Reshaping a nanobody against a response regulator

The target is a response regulator transcription factor from Acidisphaera sp. S103, or possibly a single domain of it. The binder, a nanobody, is modelled on a mostly helical site that mixes hydrophobic and acidic side chains.

Target sequence: MDYRVLIVDDSKLARMALSKSVMTLYPNWRLVEAQNADAAMALALALAERIDIALIDYNMPGQNGLSFIPGQDGLSFAADLLFLHPEMPMALISGNFQEDIVARTKALGLTFLEKPHWQDGLAVFLSDAERRLSGQ

Starting nanobody: QVQLQESGGGLVQAGGSLRLSCAASGSSLSLYLSGWYRQAPGKEREFVAAIFVSGSIYYADSVKGRFTISRDNAKNTVYLQMNSLKPEDTAVYYCAVGDPDGRYLFYWGQGTQVTVSS

Predicted complex (target, then binder):
Amino acid sequence: MDYRVLIVDDSKLARMALSKSVMTLYPNWRLVEAQNADAAMALALALAERIDIALIDYNMPGQNGLSFIPGQDGLSFAADLLFLHPEMPMALISGNFQEDIVARTKALGLTFLEKPHWQDGLAVFLSDAERRLSGQ
Amino acid sequence: QVQLQESGGGLVQAGGSLRLSCAASGSSLSLYLSGWYRQAPGKEREFVAAIFVSGSIYYADSVKGRFTISRDNAKNTVYLQMNSLKPEDTAVYYCAVGDPDGRYLFYWGQGTQVTVSS
Repeated sequence: MDYRVLIVDDSKLARMALSKSVMTLYPNWRLVEAQNADAAMALALALAERIDIALIDYNMPGQNGLSFIPGQDGLSFAADLLFLHPEMPMALISGNFQEDIVARTKALGLTFLEKPHWQDGLAVFLSDAERRLSGQ
Repeated sequence: QVQLQESGGGLVQAGGSLRLSCAASGSSLSLYLSGWYRQAPGKEREFVAAIFVSGSIYYADSVKGRFTISRDNAKNTVYLQMNSLKPEDTAVYYCAVGDPDGRYLFYWGQGTQVTVSS
């Protein structure tokens, strides 16, 4: 299967690292990248695009680190995306391990991946995501 | 079922403003995701703006800073204020609302024509 993975992170280097890891594990999958929540949601709401899996950076404010609405972080975006796609596999990627952040992530049913050592957790997450999407 | 009534389209000169309205009626109106799409001749329908029940607002890059989406929950009406209009904004604008059961943009308005002349 050739699932489409949305990668949302304002850091180009971070997106490149995640993209490389996904493509190494699943060379036939497609990547869709966004640098902020507005671009990511525009892709998710595009009629010609289907998003199957999301990798979302927690510290992702709106445009260029600024949003006209406070709280447009990665977790807020993930909650809105779950409203659209309640069954979509999603992972939140963060260097911030505060209990409230981890608890909020788990309450939404998202996988939490810790920076900078997310690679093993990502492999497990994508394997589980593939199994869920294939109807197993 | 949800019924959508769009209004506010028309002909305007470049640099001008228009305000689109979309009144929603029917059952289950309290859970809507509301948005605007547009379709220019010979092009695919594209996303313009959305407002979630959470209050979150998202815009396409091409309209940021010029367009403002808002919602009046008492009137079940969503608005698109379009300022600094350009000829490339010429399109049929469609209102879309999410079905509470589906949580997707499910219902479409009939569209309203916006024409921006030089």

All structures and effects on binding described here come from computer prediction, not experiment. Residues are numbered sequentially along each chain, without an antibody scheme.

At the start, the binder's CDR2 loop lies over target Met41, Asp80 and Phe83, its framework meets target Asp38, Leu45 and Leu47, and CDR3 reaches target Leu84 and His85. Each design is compared with the parent sequence, the best one so far. Substitutions are always in the binder.

1. Leu31 to Arg in CDR1 and Ser54 to Asn in CDR2 send computed binding sharply down. Asn54 keeps serine's hydrogen bond to target Asp80, but Arg31 loses leucine's faint contact with target Phe83. Binder Tyr37 and Tyr58 also lose some packing, suggesting a disturbance beyond the substituted positions.

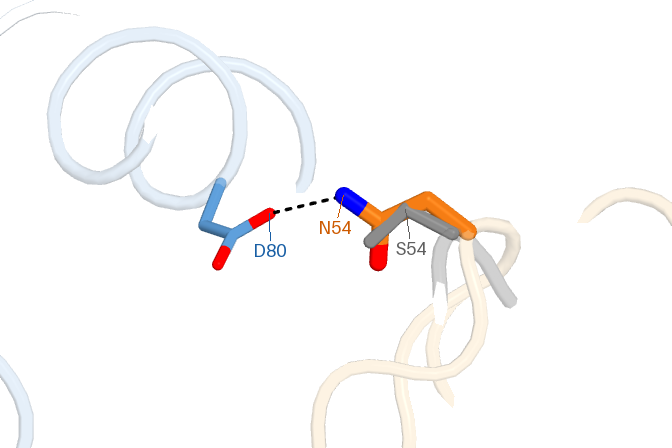
Ser54 to Asn beside target Asp80, with the old side chain gray, the new one orange and the target's residues blue. Dashes in these pictures mark polar contacts in a single prediction; the text follows the consensus of the predictions, so the two can differ.

2. With Gly55 to Ser in CDR2 and Gly102 to Thr in CDR3, computed binding is essentially unchanged. Neither new side chain settles against the target. Gly102's marginal contact with target Leu84 disappears, as does binder Tyr104's packing there, at little apparent cost. The parent sequence stays.

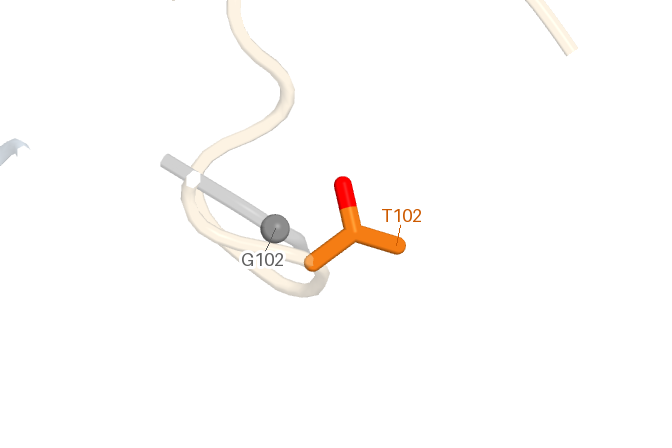
Gly102 to Thr, with no target residue near enough to draw.

3. Tyr32 to Thr in CDR1, paired with Ile57 to Thr in CDR2, outperforms the parent sequence in silico. Thr32 grazes target Phe83, where tyrosine had no lasting contact, while position 57 still only brushes target Asp38. These contacts do not explain the gain. Both substitutions are carried forward.

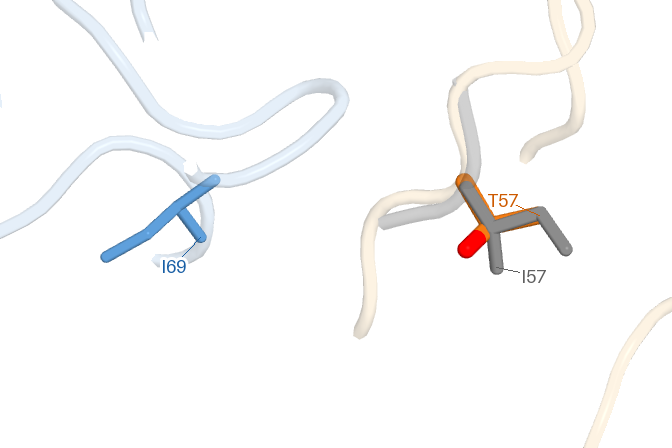
Ile57 to Thr, shown with target Ile69.

4. The design with Leu33 to Ile in CDR1 and Tyr58 to Thr in CDR2 is inferior by the score. Tyr58 lay against target Ala37, Met41 and Phe77 and hydrogen bonded to Asp80, a span threonine is probably too short to cover. The nanobody docks differently, with Thr58 on target Leu45 and Ile33 touching target Asp80 as well as Phe83.

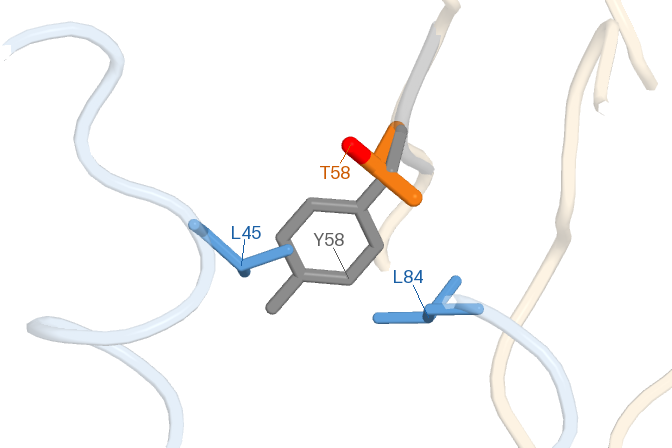
Tyr58 to Thr near target Leu45 and Leu84, with the parent overlaid on the new pose.

5. Tyr59 to Lys in CDR2 and Arg103 to Asp in CDR3 are together computed to be highly unfavorable. Tyr59 hydrogen bonded to target Asp38 through its backbone, and Arg103 had no stable contact. The variant cannot be placed reliably, so its contacts offer no explanation.

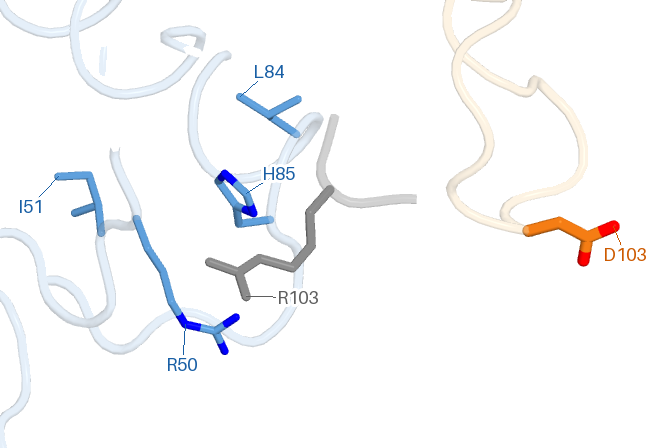
Arg103 to Asp, overlaid on the parent's pose near target Arg50, Ile51, Leu84 and His85.

6. Ser56 to Arg in CDR2 and Tyr104 to Pro in CDR3 leave computed binding about level. Arg56 replaces a hydrogen bond to target Asp80 with a salt bridge and also rests on target Ser76, while position 104 trades target His85 for Leu84. A positive charge plausibly suits the aspartate, but the pair is not kept.

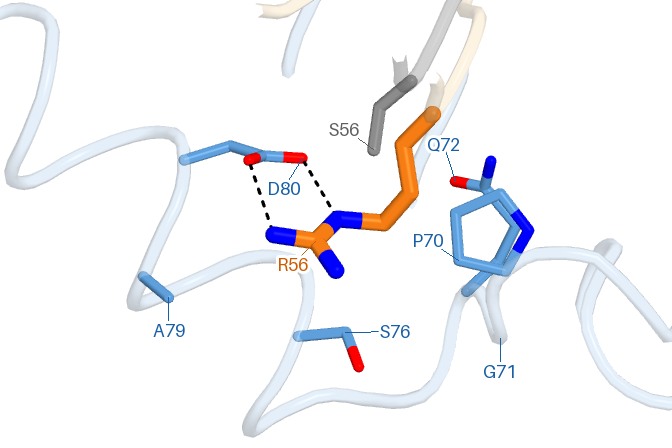
Ser56 to Arg among target residues including Gln72, Ser76 and Asp80.

7. Combining Thr32 to Tyr, a reversion, with Ser56 to Phe gives a design that underperforms badly in silico. Position 32 loses its light touch on target Phe83, and Phe56 meets target Leu45 in a different pose. Phenylalanine's side chain cannot hydrogen bond to target Asp80, which may contribute.

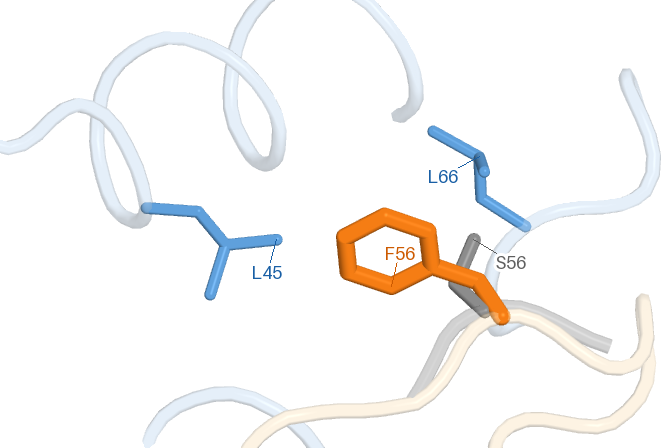
Ser56 to Phe near target Leu45 and Leu66, with the parent overlaid on the new pose.

8. After Leu33 to Met and Tyr58 to Val, computed binding goes down steeply. No dependable pose emerges. Leu33 had rested on target Phe83, and valine offers neither tyrosine's ring nor its hydroxyl for target Asp80. As in design 4, losing Tyr58 is a likely cause, though position 33 changes both times.

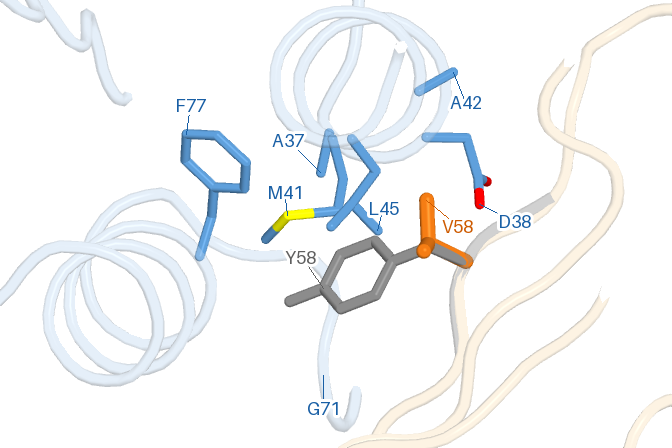
Tyr58 to Val, overlaid on the parent's pose near target Ala37, Met41 and Phe77.

9. Val53 to Ala in CDR2 with Arg103 to Ser is far inferior by the score. Ala53 loses valine's packing against target Phe83 and the pose shifts, while position 103 has no settled contact before or after. Alanine may be too small to reach the ring.

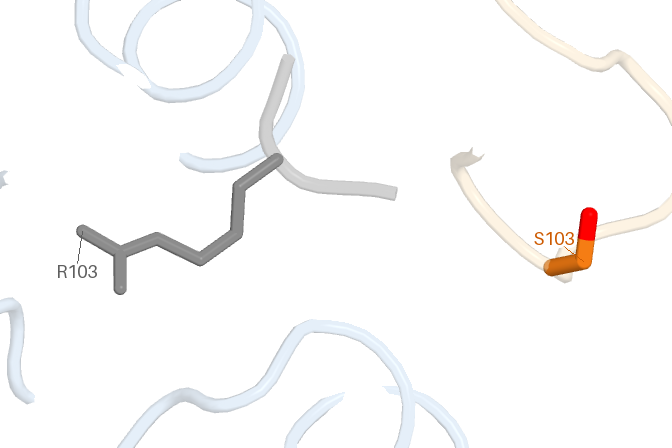
Arg103 to Ser, with the parent overlaid on the new pose and no target residue within drawing range.

10. Two CDR1 substitutions, Leu31 to Asp and Leu33 to Asn, are computed to be strongly unfavorable as a pair. In a different pose, Asp31 gives up a slight contact with target Phe83, while Asn33 stays on that ring and hydrogen bonds to target Asp80. Polar groups may be poor replacements for leucines beside an aromatic surface, even with a new bond.

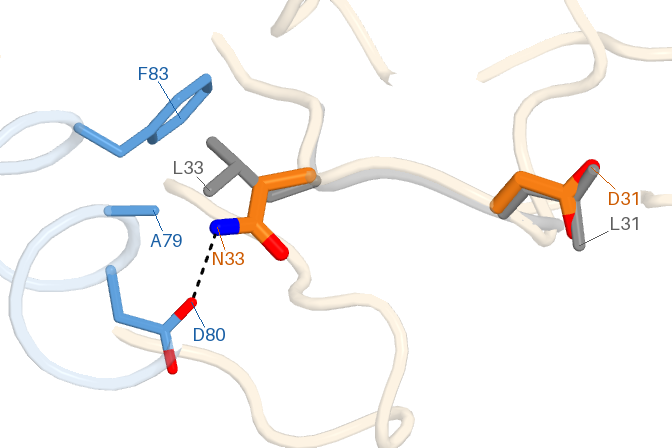
Leu33 to Asn and Leu31 to Asp near target Ala79, Asp80 and Phe83, with the parent overlaid on the new pose.

11. Phe52 to Leu and Tyr59 to Lys, both in CDR2, bring computed binding far down. Phe52 spanned target Met41, Asp80 and Phe83, a surface the smaller leucine may cover poorly. However, the variant's placement is uncertain, and it shares Lys59 with design 5.

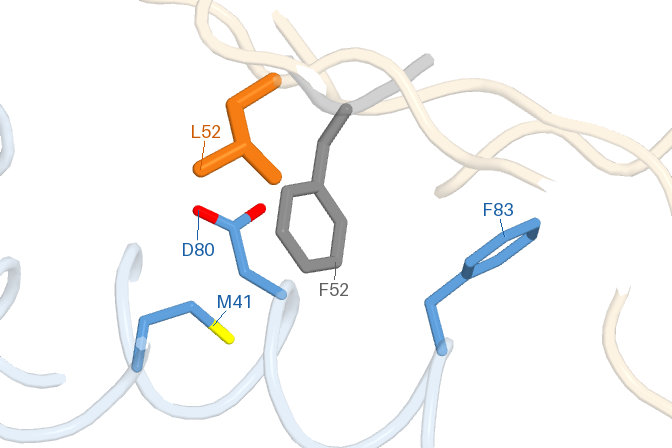
Phe52 to Leu with target Met41, Asp80 and Phe83.

12. A design carrying Ser56 to Gln and Tyr59 to His greatly underperforms in silico. The old residues hydrogen bonded to target Asp80 and Asp38, respectively. Their replacements could in principle do the same, but without a trustworthy pose the cause stays open.

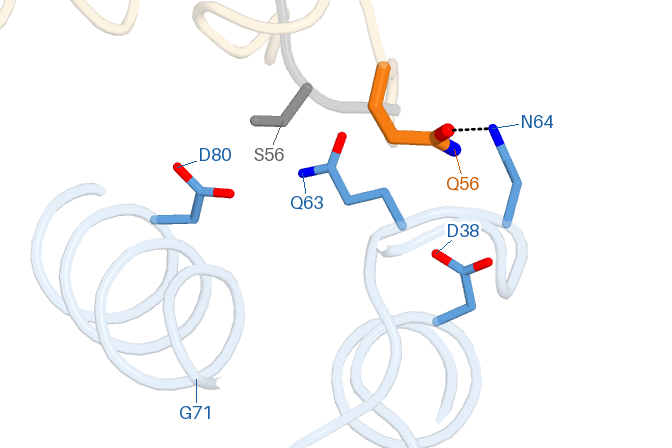
Ser56 to Gln with target residues including Asp38, Asn64 and Asp80.

13. Tyr59 to Asn plus Arg103 to Leu is markedly inferior by the score. Again the nanobody finds no reliable placement. Of the two old residues, only Tyr59 held a steady contact, with target Asp38, so its loss is the likelier cause.

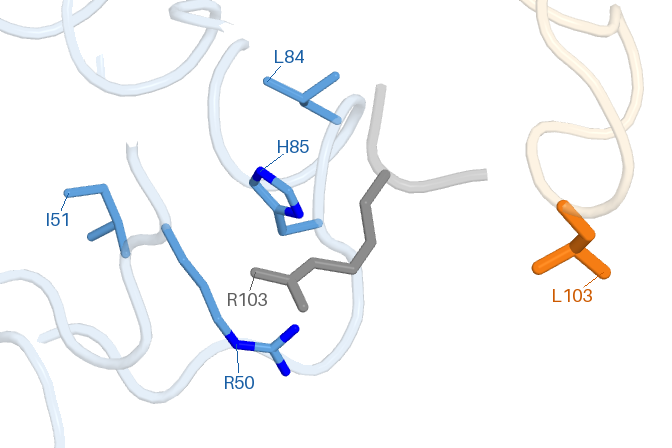
Arg103 to Leu, overlaid on the parent's pose near target Arg50, Ile51, Leu84 and His85.

14. With Phe52 to Tyr and Tyr59 to His, computed binding goes down heavily. The pose is uncertain, so whether an added hydroxyl fits near target Met41 and Phe83 is unknown. Every design replacing Tyr59 has fared this way, hinting that its ring positions the backbone for target Asp38.

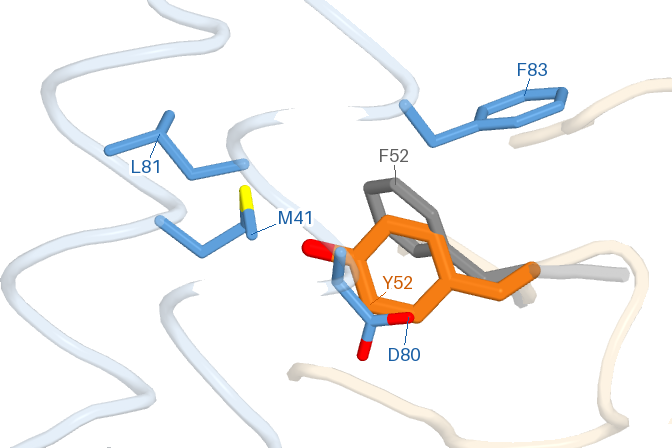
Phe52 to Tyr, overlaid on the parent's pose near target Met41, Asp80, Leu81 and Phe83.

15. Val53 to Pro in CDR2 and Gly98 to Lys in CDR3 are together computed to be favorable. Unlike alanine, Pro53 preserves the packing against target Phe83, and it may stiffen the loop. Lys98 reaches target Leu84, probably with its hydrocarbon stem, where glycine had no stable contact. Either could supply the gain, and both are kept.

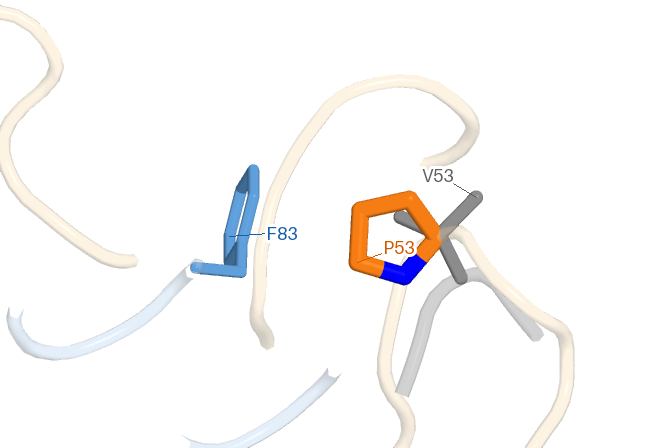
Val53 to Pro beside target Phe83.

The best design overall is design 15, which carries Tyr32 to Thr, Val53 to Pro, Ile57 to Thr and Gly98 to Lys. It far outperforms the starting nanobody in silico, and its interface is predicted with confidence.

Final nanobody: QVQLQESGGGLVQAGGSLRLSCAASGSSLSLTLSGWYRQAPGKEREFVAAIFPSGSTYYADSVKGRFTISRDNAKNTVYLQMNSLKPEDTAVYYCAVKDPDGRYLFYWGQGTQVTVSS

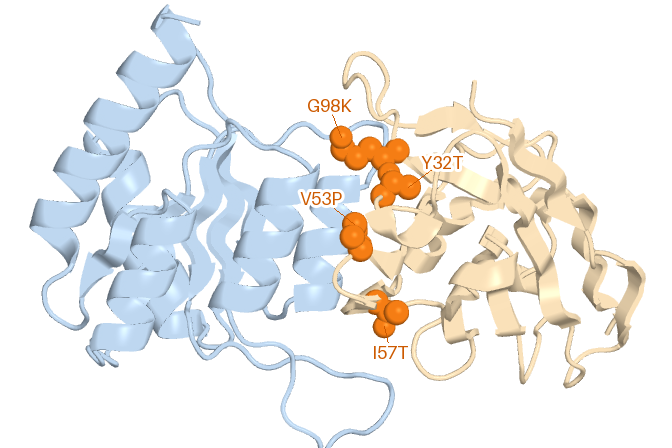
The final complex, with the target pale blue, the binder pale orange and side chains that differ from the start as orange spheres.

The predictions favor an interface centered on CDR2. Aromatic Phe52 and Tyr58 cover the surface around target Met41, while the hydroxyls of Ser54, Ser56 and Tyr58 bond to target Asp80, and arginine also appears tolerable at position 56. Target Asp38 pairs with the binder's Tyr59 backbone and positively charged Lys64. Framework Tyr37, Arg45, Phe47 and Trp108 lay large side chains over the patch formed by target Ala42, Leu45 and Leu47.

The predictions also favor threonines together at binder positions 32 and 57, and a compact nonpolar Pro53 alongside a long Lys98, facing target Phe83 and Leu84. They argue against replacing Phe52, Tyr58 or Tyr59, placing charges at position 31, shrinking 53 to alanine or putting phenylalanine at 56, and no replacement of Leu33 is favored. Because every substitution came with a partner, these preferences for single positions remain inferences.